The target is an Hpt (histidine phosphotransfer) domain-containing protein from Ruminococcus sp., and the binder is a nanobody. The site is a mostly helical surface with a short loop, where hydrophobic side chains lie among charged and polar ones. The structures and binding effects described here are inferred by computation, not observed in experiments.

Target sequence: MITIEKLRDFGADVDDGLARCLEREDFYIMLVRKTIEDKRISLLEQQLKKGELTGAFDTAHELKGMYSNLALTPLTKPVTEMTELLRSRTDTDYTDLVNELKNKFERLCAL

Starting nanobody: EVQLVESGGGLVQAGGSLRLSCVASGIPISESLLAWYRQPPGNERDWVATIFEDQTKYADSVKGRFTVSRDNAKNTLYLQMNSLEPEDTATYYCWDLFNMIWGQGTLVTVSS

Residues are numbered sequentially along each chain, not by an antibody scheme. In the starting model, the nanobody's CDR1 and CDR2 loops cover the target from A19 to F27. Binder L33 and F52 lie against target F27, while binder T50, Q55 and K57 make polar contacts with target R20, R24 and E23, respectively. In CDR3, L97, F98 and M100 together cover target F27, M30, L31, K34 and M66. The framework also takes part: Y37 hydrogen-bonds to target R20 and N69, and E44 forms a salt bridge with target K64.

The first mutant, L33F in CDR1, is expected to reduce affinity. Leucine touches target L22 and F27. Phenylalanine keeps both and adds C21, and binder F52 and E53 gain contacts with target R24. These gains do not explain the result, though the rigid ring may fit less comfortably than leucine.

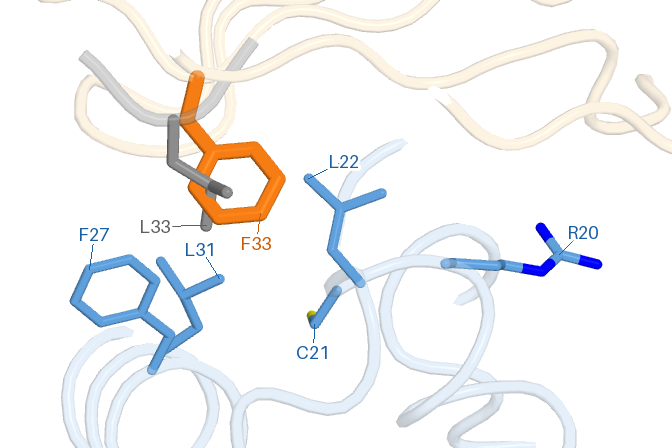
L33F near target C21, L22 and F27, with the old side chain in gray, the new one in orange and target residues in blue. Each close-up shows one of several predicted models, with close polar atoms joined by dashes; some don't hold up in repeat predictions, and the text doesn't count them.

L33I+F52P is predicted to be strongly deleterious. Both original residues rest on target F27, and without them the model cannot place the nanobody reliably. Isoleucine branches closer to the backbone, while proline removes an aromatic ring and constrains CDR2, so either could be responsible.

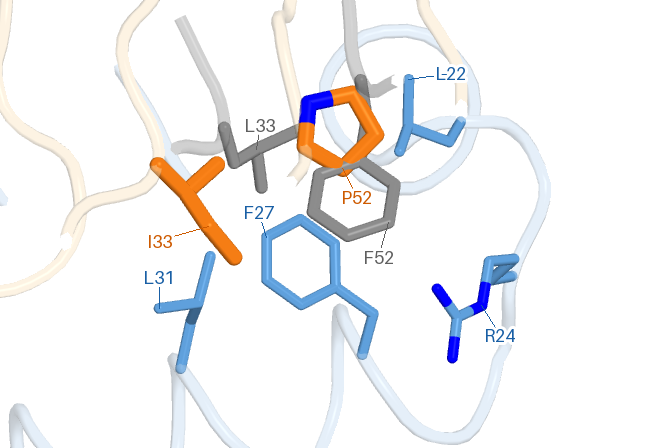
L33I+F52P with target L22, R24, F27 and L31.

In CDR3, M100A underperforms the starting design in silico. The long methionine reaches target L31, K34 and M66, whereas alanine makes no lasting contact. The likely cost is the loss of hydrophobic packing on this patch.

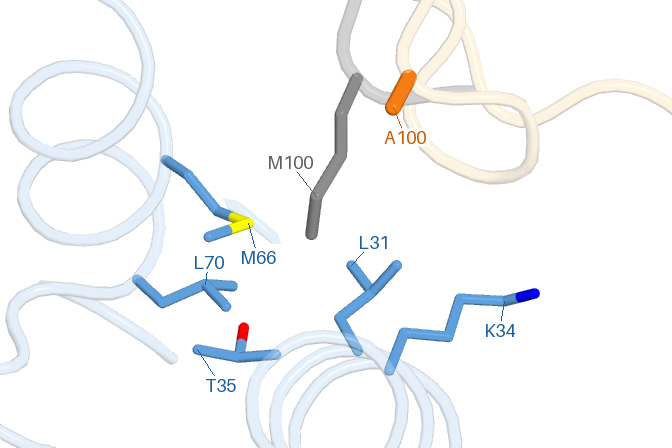
M100A beside target L31, K34 and M66.

P28L+F52Y is predicted to be neutral and is not kept. Binder position 28 has no stable contact with the target as either residue. Tyrosine at 52 preserves the ring against target F27 and also touches L22, with no evident net benefit.

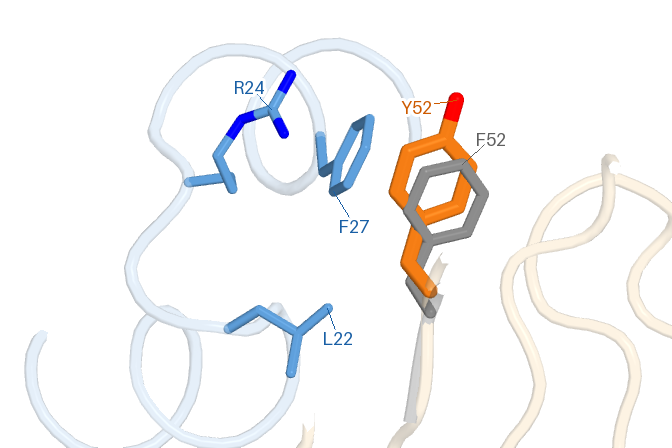
F52Y with target L22, R24 and F27.

The combination F52Y+T56S leaves predicted affinity about the same. Binder Y52 again meets target L22 and F27, and binder K57 adds packing against target E23. Position 56 only grazes target L22, whether threonine or serine. Together, the two mutants suggest that a hydroxyl on the ring at 52 is tolerated but adds little.

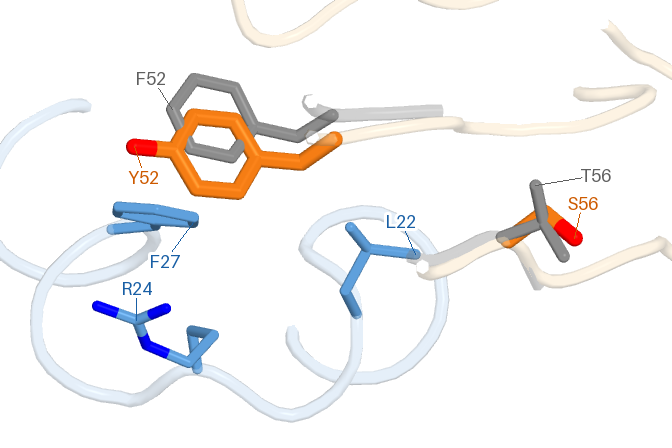
F52Y+T56S near target L22, R24 and F27.

T56P is predicted to destabilize the complex. Proline brushes target L22 just as threonine does, so the contacts offer no explanation. Proline lacks an amide hydrogen and restricts the backbone, which might disturb the neighboring binder residues Q55 and K57.

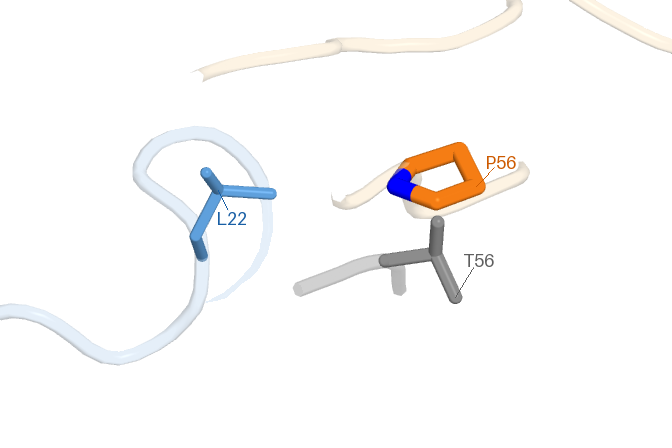
T56P next to target L22.

With L33Q+F52I, the nanobody is about as likely to bind as before, by the model, so the starting sequence remains the best design so far. Glutamine at 33 keeps target F27 but gives up L22, while isoleucine at 52 touches C21, L22 and R24 as well as F27. Binder E53 gains a salt bridge to target R24, and binder L97 replaces F98 against target F27. The contacts seem to be redistributed without being improved.

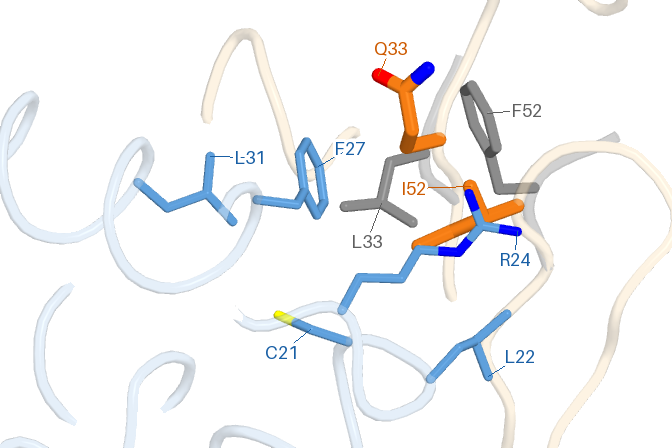
L33Q+F52I among target C21, L22, R24 and F27.

L97G, in CDR3, is expected to enhance affinity and becomes the best design so far. Leucine lies against target L31, which glycine hardly reaches. Binder W95 now meets L31, binder M100 leaves it, and binder E44 is no longer close to the like-charged target E84. Removing a side chain may help here by letting the loop and its surroundings settle differently.

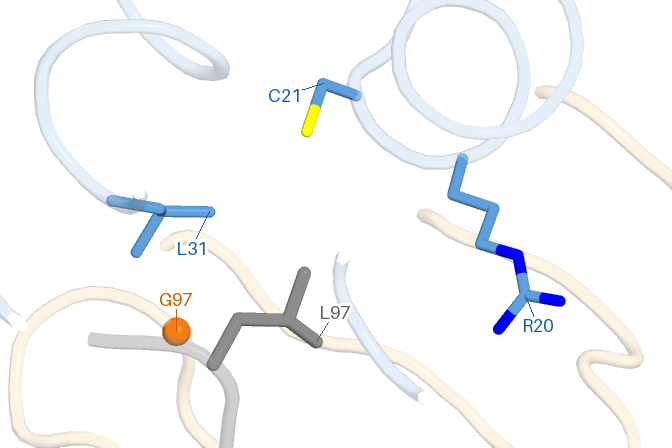
L97G with target R20, C21 and L31.

On this G97 background, I51L+F52W is predicted to be deleterious. Position 51 loses its faint contact with target L22, and tryptophan at 52 lies on target M30 and K34 instead of F27. The hydrogen bond from binder Y37 to target N69 disappears, as does the contact of binder W95 with target L31. Such scattered changes suggest that the whole nanobody shifts, though neither mutation can be blamed alone.

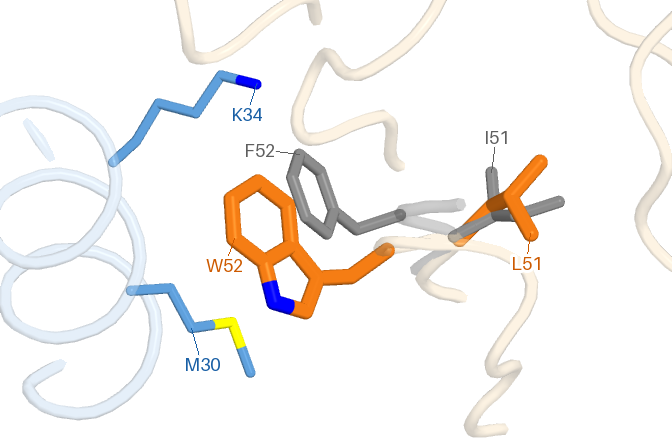
I51L+F52W near target M30 and K34, with the old binder laid onto the new pose.

M100F makes the G97 design less likely to bind, by the model. Methionine here touches target K34 and M66, and phenylalanine adds L31 and T35. The wider contact does not account for the decline. Perhaps the ring is accommodated at some cost to this version of the loop.

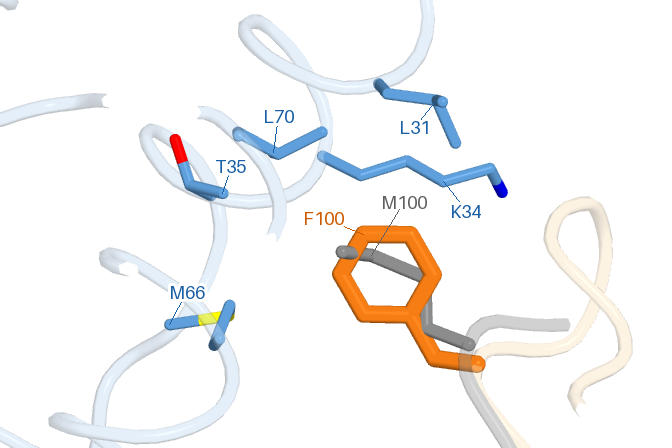
M100F with target L31, K34, T35 and M66.

G97Y+M100G outperforms the G97 design in silico by a large margin, and both mutations are carried forward. Where glycine only skims target L31, tyrosine at 97 lies against L31, N69 and L70 and hydrogen-bonds to the N69 backbone. Position 100 gives up target K34 and M66, and binder E44 is again near target E84. A ring tipped with a hydroxyl plausibly suits a hydrophobic patch edged by polar backbone, but this mutant alone cannot separate the two mutations.

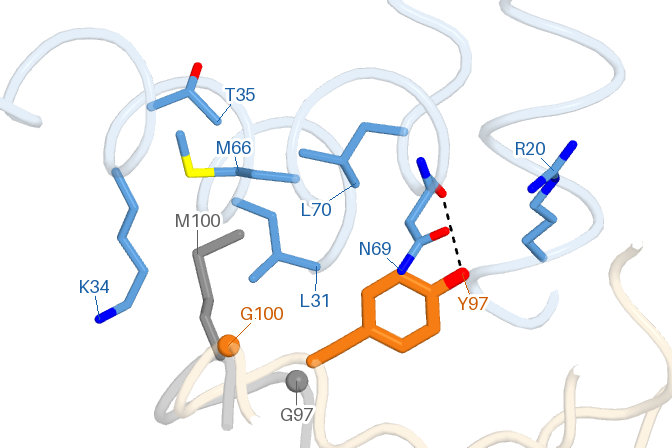
G97Y+M100G among target L31, K34, M66, N69 and L70.

T50W, in CDR2, is expected to reduce affinity sharply. Threonine fits against target R20 and L22 and hydrogen-bonds to the R20 backbone. With tryptophan, the model finds no dependable binding arrangement. The bulky indole probably cannot fit this space or replace the bond made by the small hydroxyl.

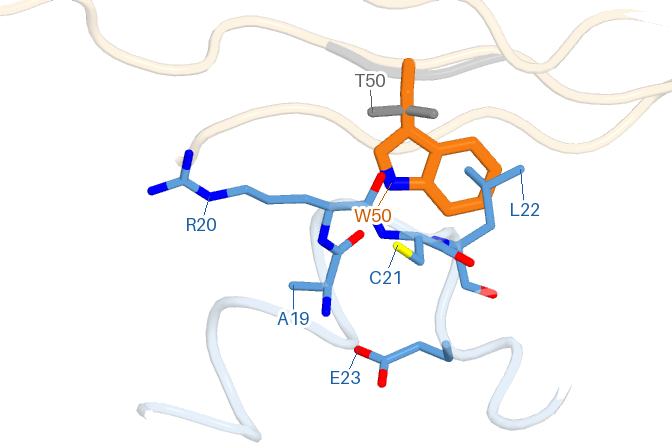
T50W laid onto the earlier design's pose, near target A19, R20 and L22.

F52M+K57L is predicted to destabilize the complex severely. It removes the ring that rests on target F27, along with the lysine that touches target A19 and pairs with E23. The resulting pose is too uncertain to read new contacts from. Leucine cannot form the salt bridge, which is a plausible cause, but the change at 52 may also contribute.

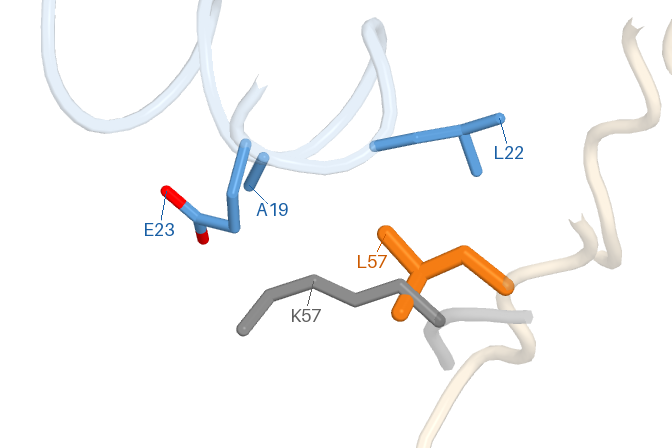
K57L with target A19, L22 and E23.

L33F, now made alongside Y97 and G100, underperforms greatly in silico. The ring keeps leucine's contacts with target L22 and F27 and extends to C21 and L31, but binder Y97 loses its hydrogen bond to the target N69 backbone. Since F33 reaches the same L31 that Y97 uses, crowding may explain why the penalty is larger than in the starting design.

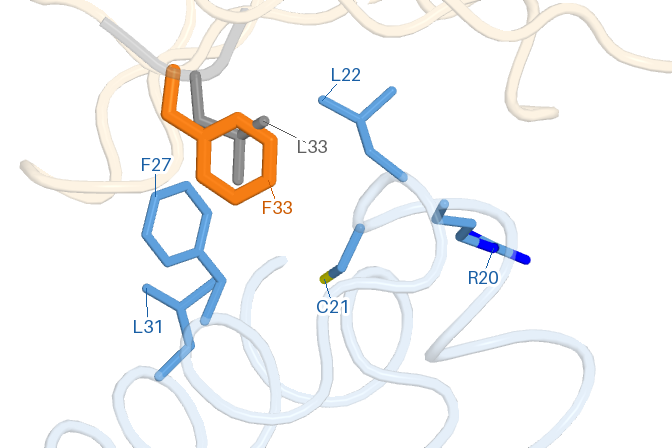
L33F among target C21, L22, F27 and L31.

G100F is predicted to be beneficial and gives the best design so far. Glycine makes no lasting contact, whereas phenylalanine spans target L31, K34, T35, M66 and L70, and binder W95 gains contact with target M66. The ring probably covers hydrophobic surface that glycine leaves open.

Recall that phenylalanine at 100 underperforms methionine when position 97 is glycine. That mutant differs from this one only at 97, so the comparison isolates a predicted benefit of Y97. The tyrosine may support the loop so that F100 can pack productively, although methionine is never tested beside it.

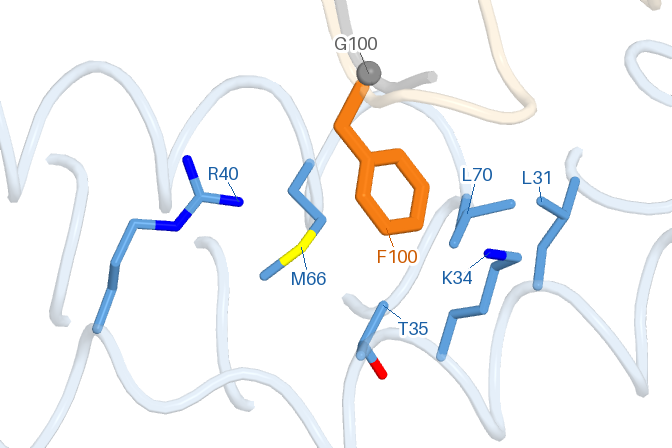
G100F with target L31, K34, T35, M66 and L70.

L33W+F52W is far less likely to bind than the Y97 and F100 design, by the model. W33 keeps target F27 but trades L22 for C21 and L31, while W52 adds L22 to its F27 contact. Binder Y97 loses both its packing and its hydrogen bond with target N69, and binder T50 no longer packs against target R20. The two large rings seem to displace useful contacts elsewhere.

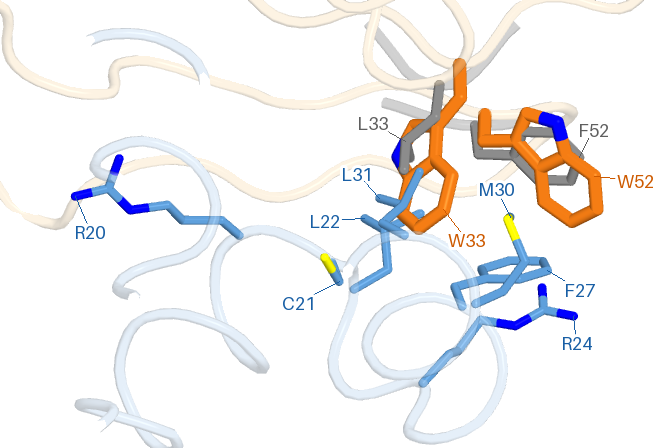
L33W+F52W near target C21, L22, F27 and L31.

T56I is expected to leave affinity essentially unchanged and is not adopted. Isoleucine, like threonine, makes only glancing contact with target L22, so its more hydrophobic side chain probably has little to bury itself against.

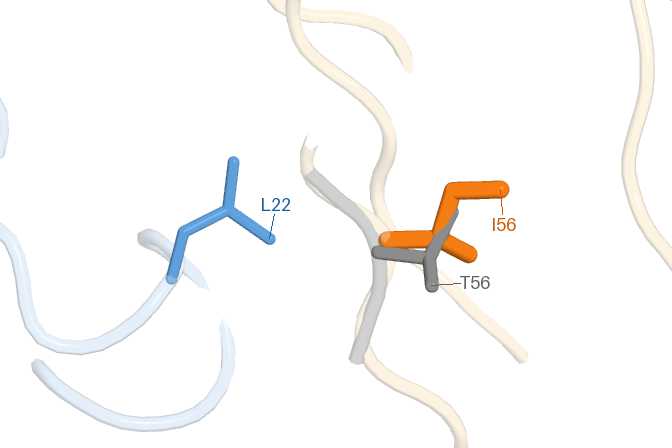
T56I beside target L22.

The best design overall carries L97Y+M100F relative to the start. It is predicted to bind far better than the starting nanobody, and its interface is modelled with confidence.

Final sequence: EVQLVESGGGLVQAGGSLRLSCVASGIPISESLLAWYRQPPGNERDWVATIFEDQTKYADSVKGRFTVSRDNAKNTLYLQMNSLEPEDTATYYCWDYFNFIWGQGTLVTVSS

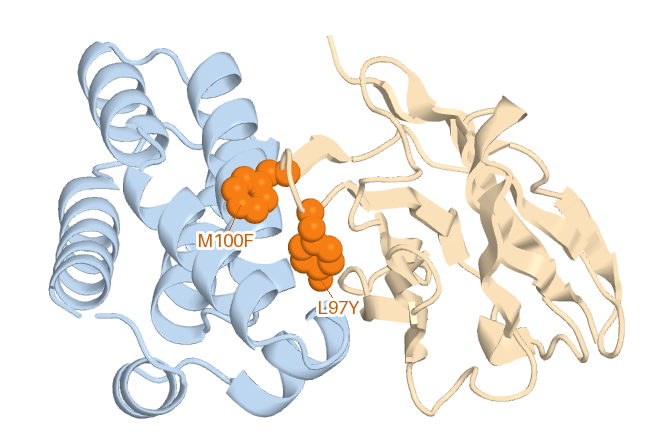
The final complex, with the target in pale blue, the binder in pale orange and the side chains that differ from the start as orange spheres.

Against this target, the predictions favor an aromatic CDR3 over the hydrophobic surface around target L31, M66 and L70. Binder position 97 does best with tyrosine, which both packs there and hydrogen-bonds to the target N69 backbone. Phenylalanine at 100 is favored when that tyrosine is present. Around them, binder Y37, W95 and W102 meet target N69, and binder F98 covers target F27 and M30.

Along target A19 to F27, the predictions favor keeping a medium-sized residue such as leucine at binder position 33, a small hydrogen-bonding threonine at 50, and a lysine at 57 to pair with target E23, though the evidence for that lysine comes from a double mutant. Position 52 is well served by phenylalanine or tyrosine, or by isoleucine together with Q33, and position 56 tolerates serine or isoleucine. The predictions disfavor aromatic rings at 33, tryptophan at 50, proline at 56, and the tested combinations with proline, methionine or tryptophan at 52. Added bulk is best avoided wherever it costs the hydrogen bonds to target R20 and N69, however much extra surface it touches.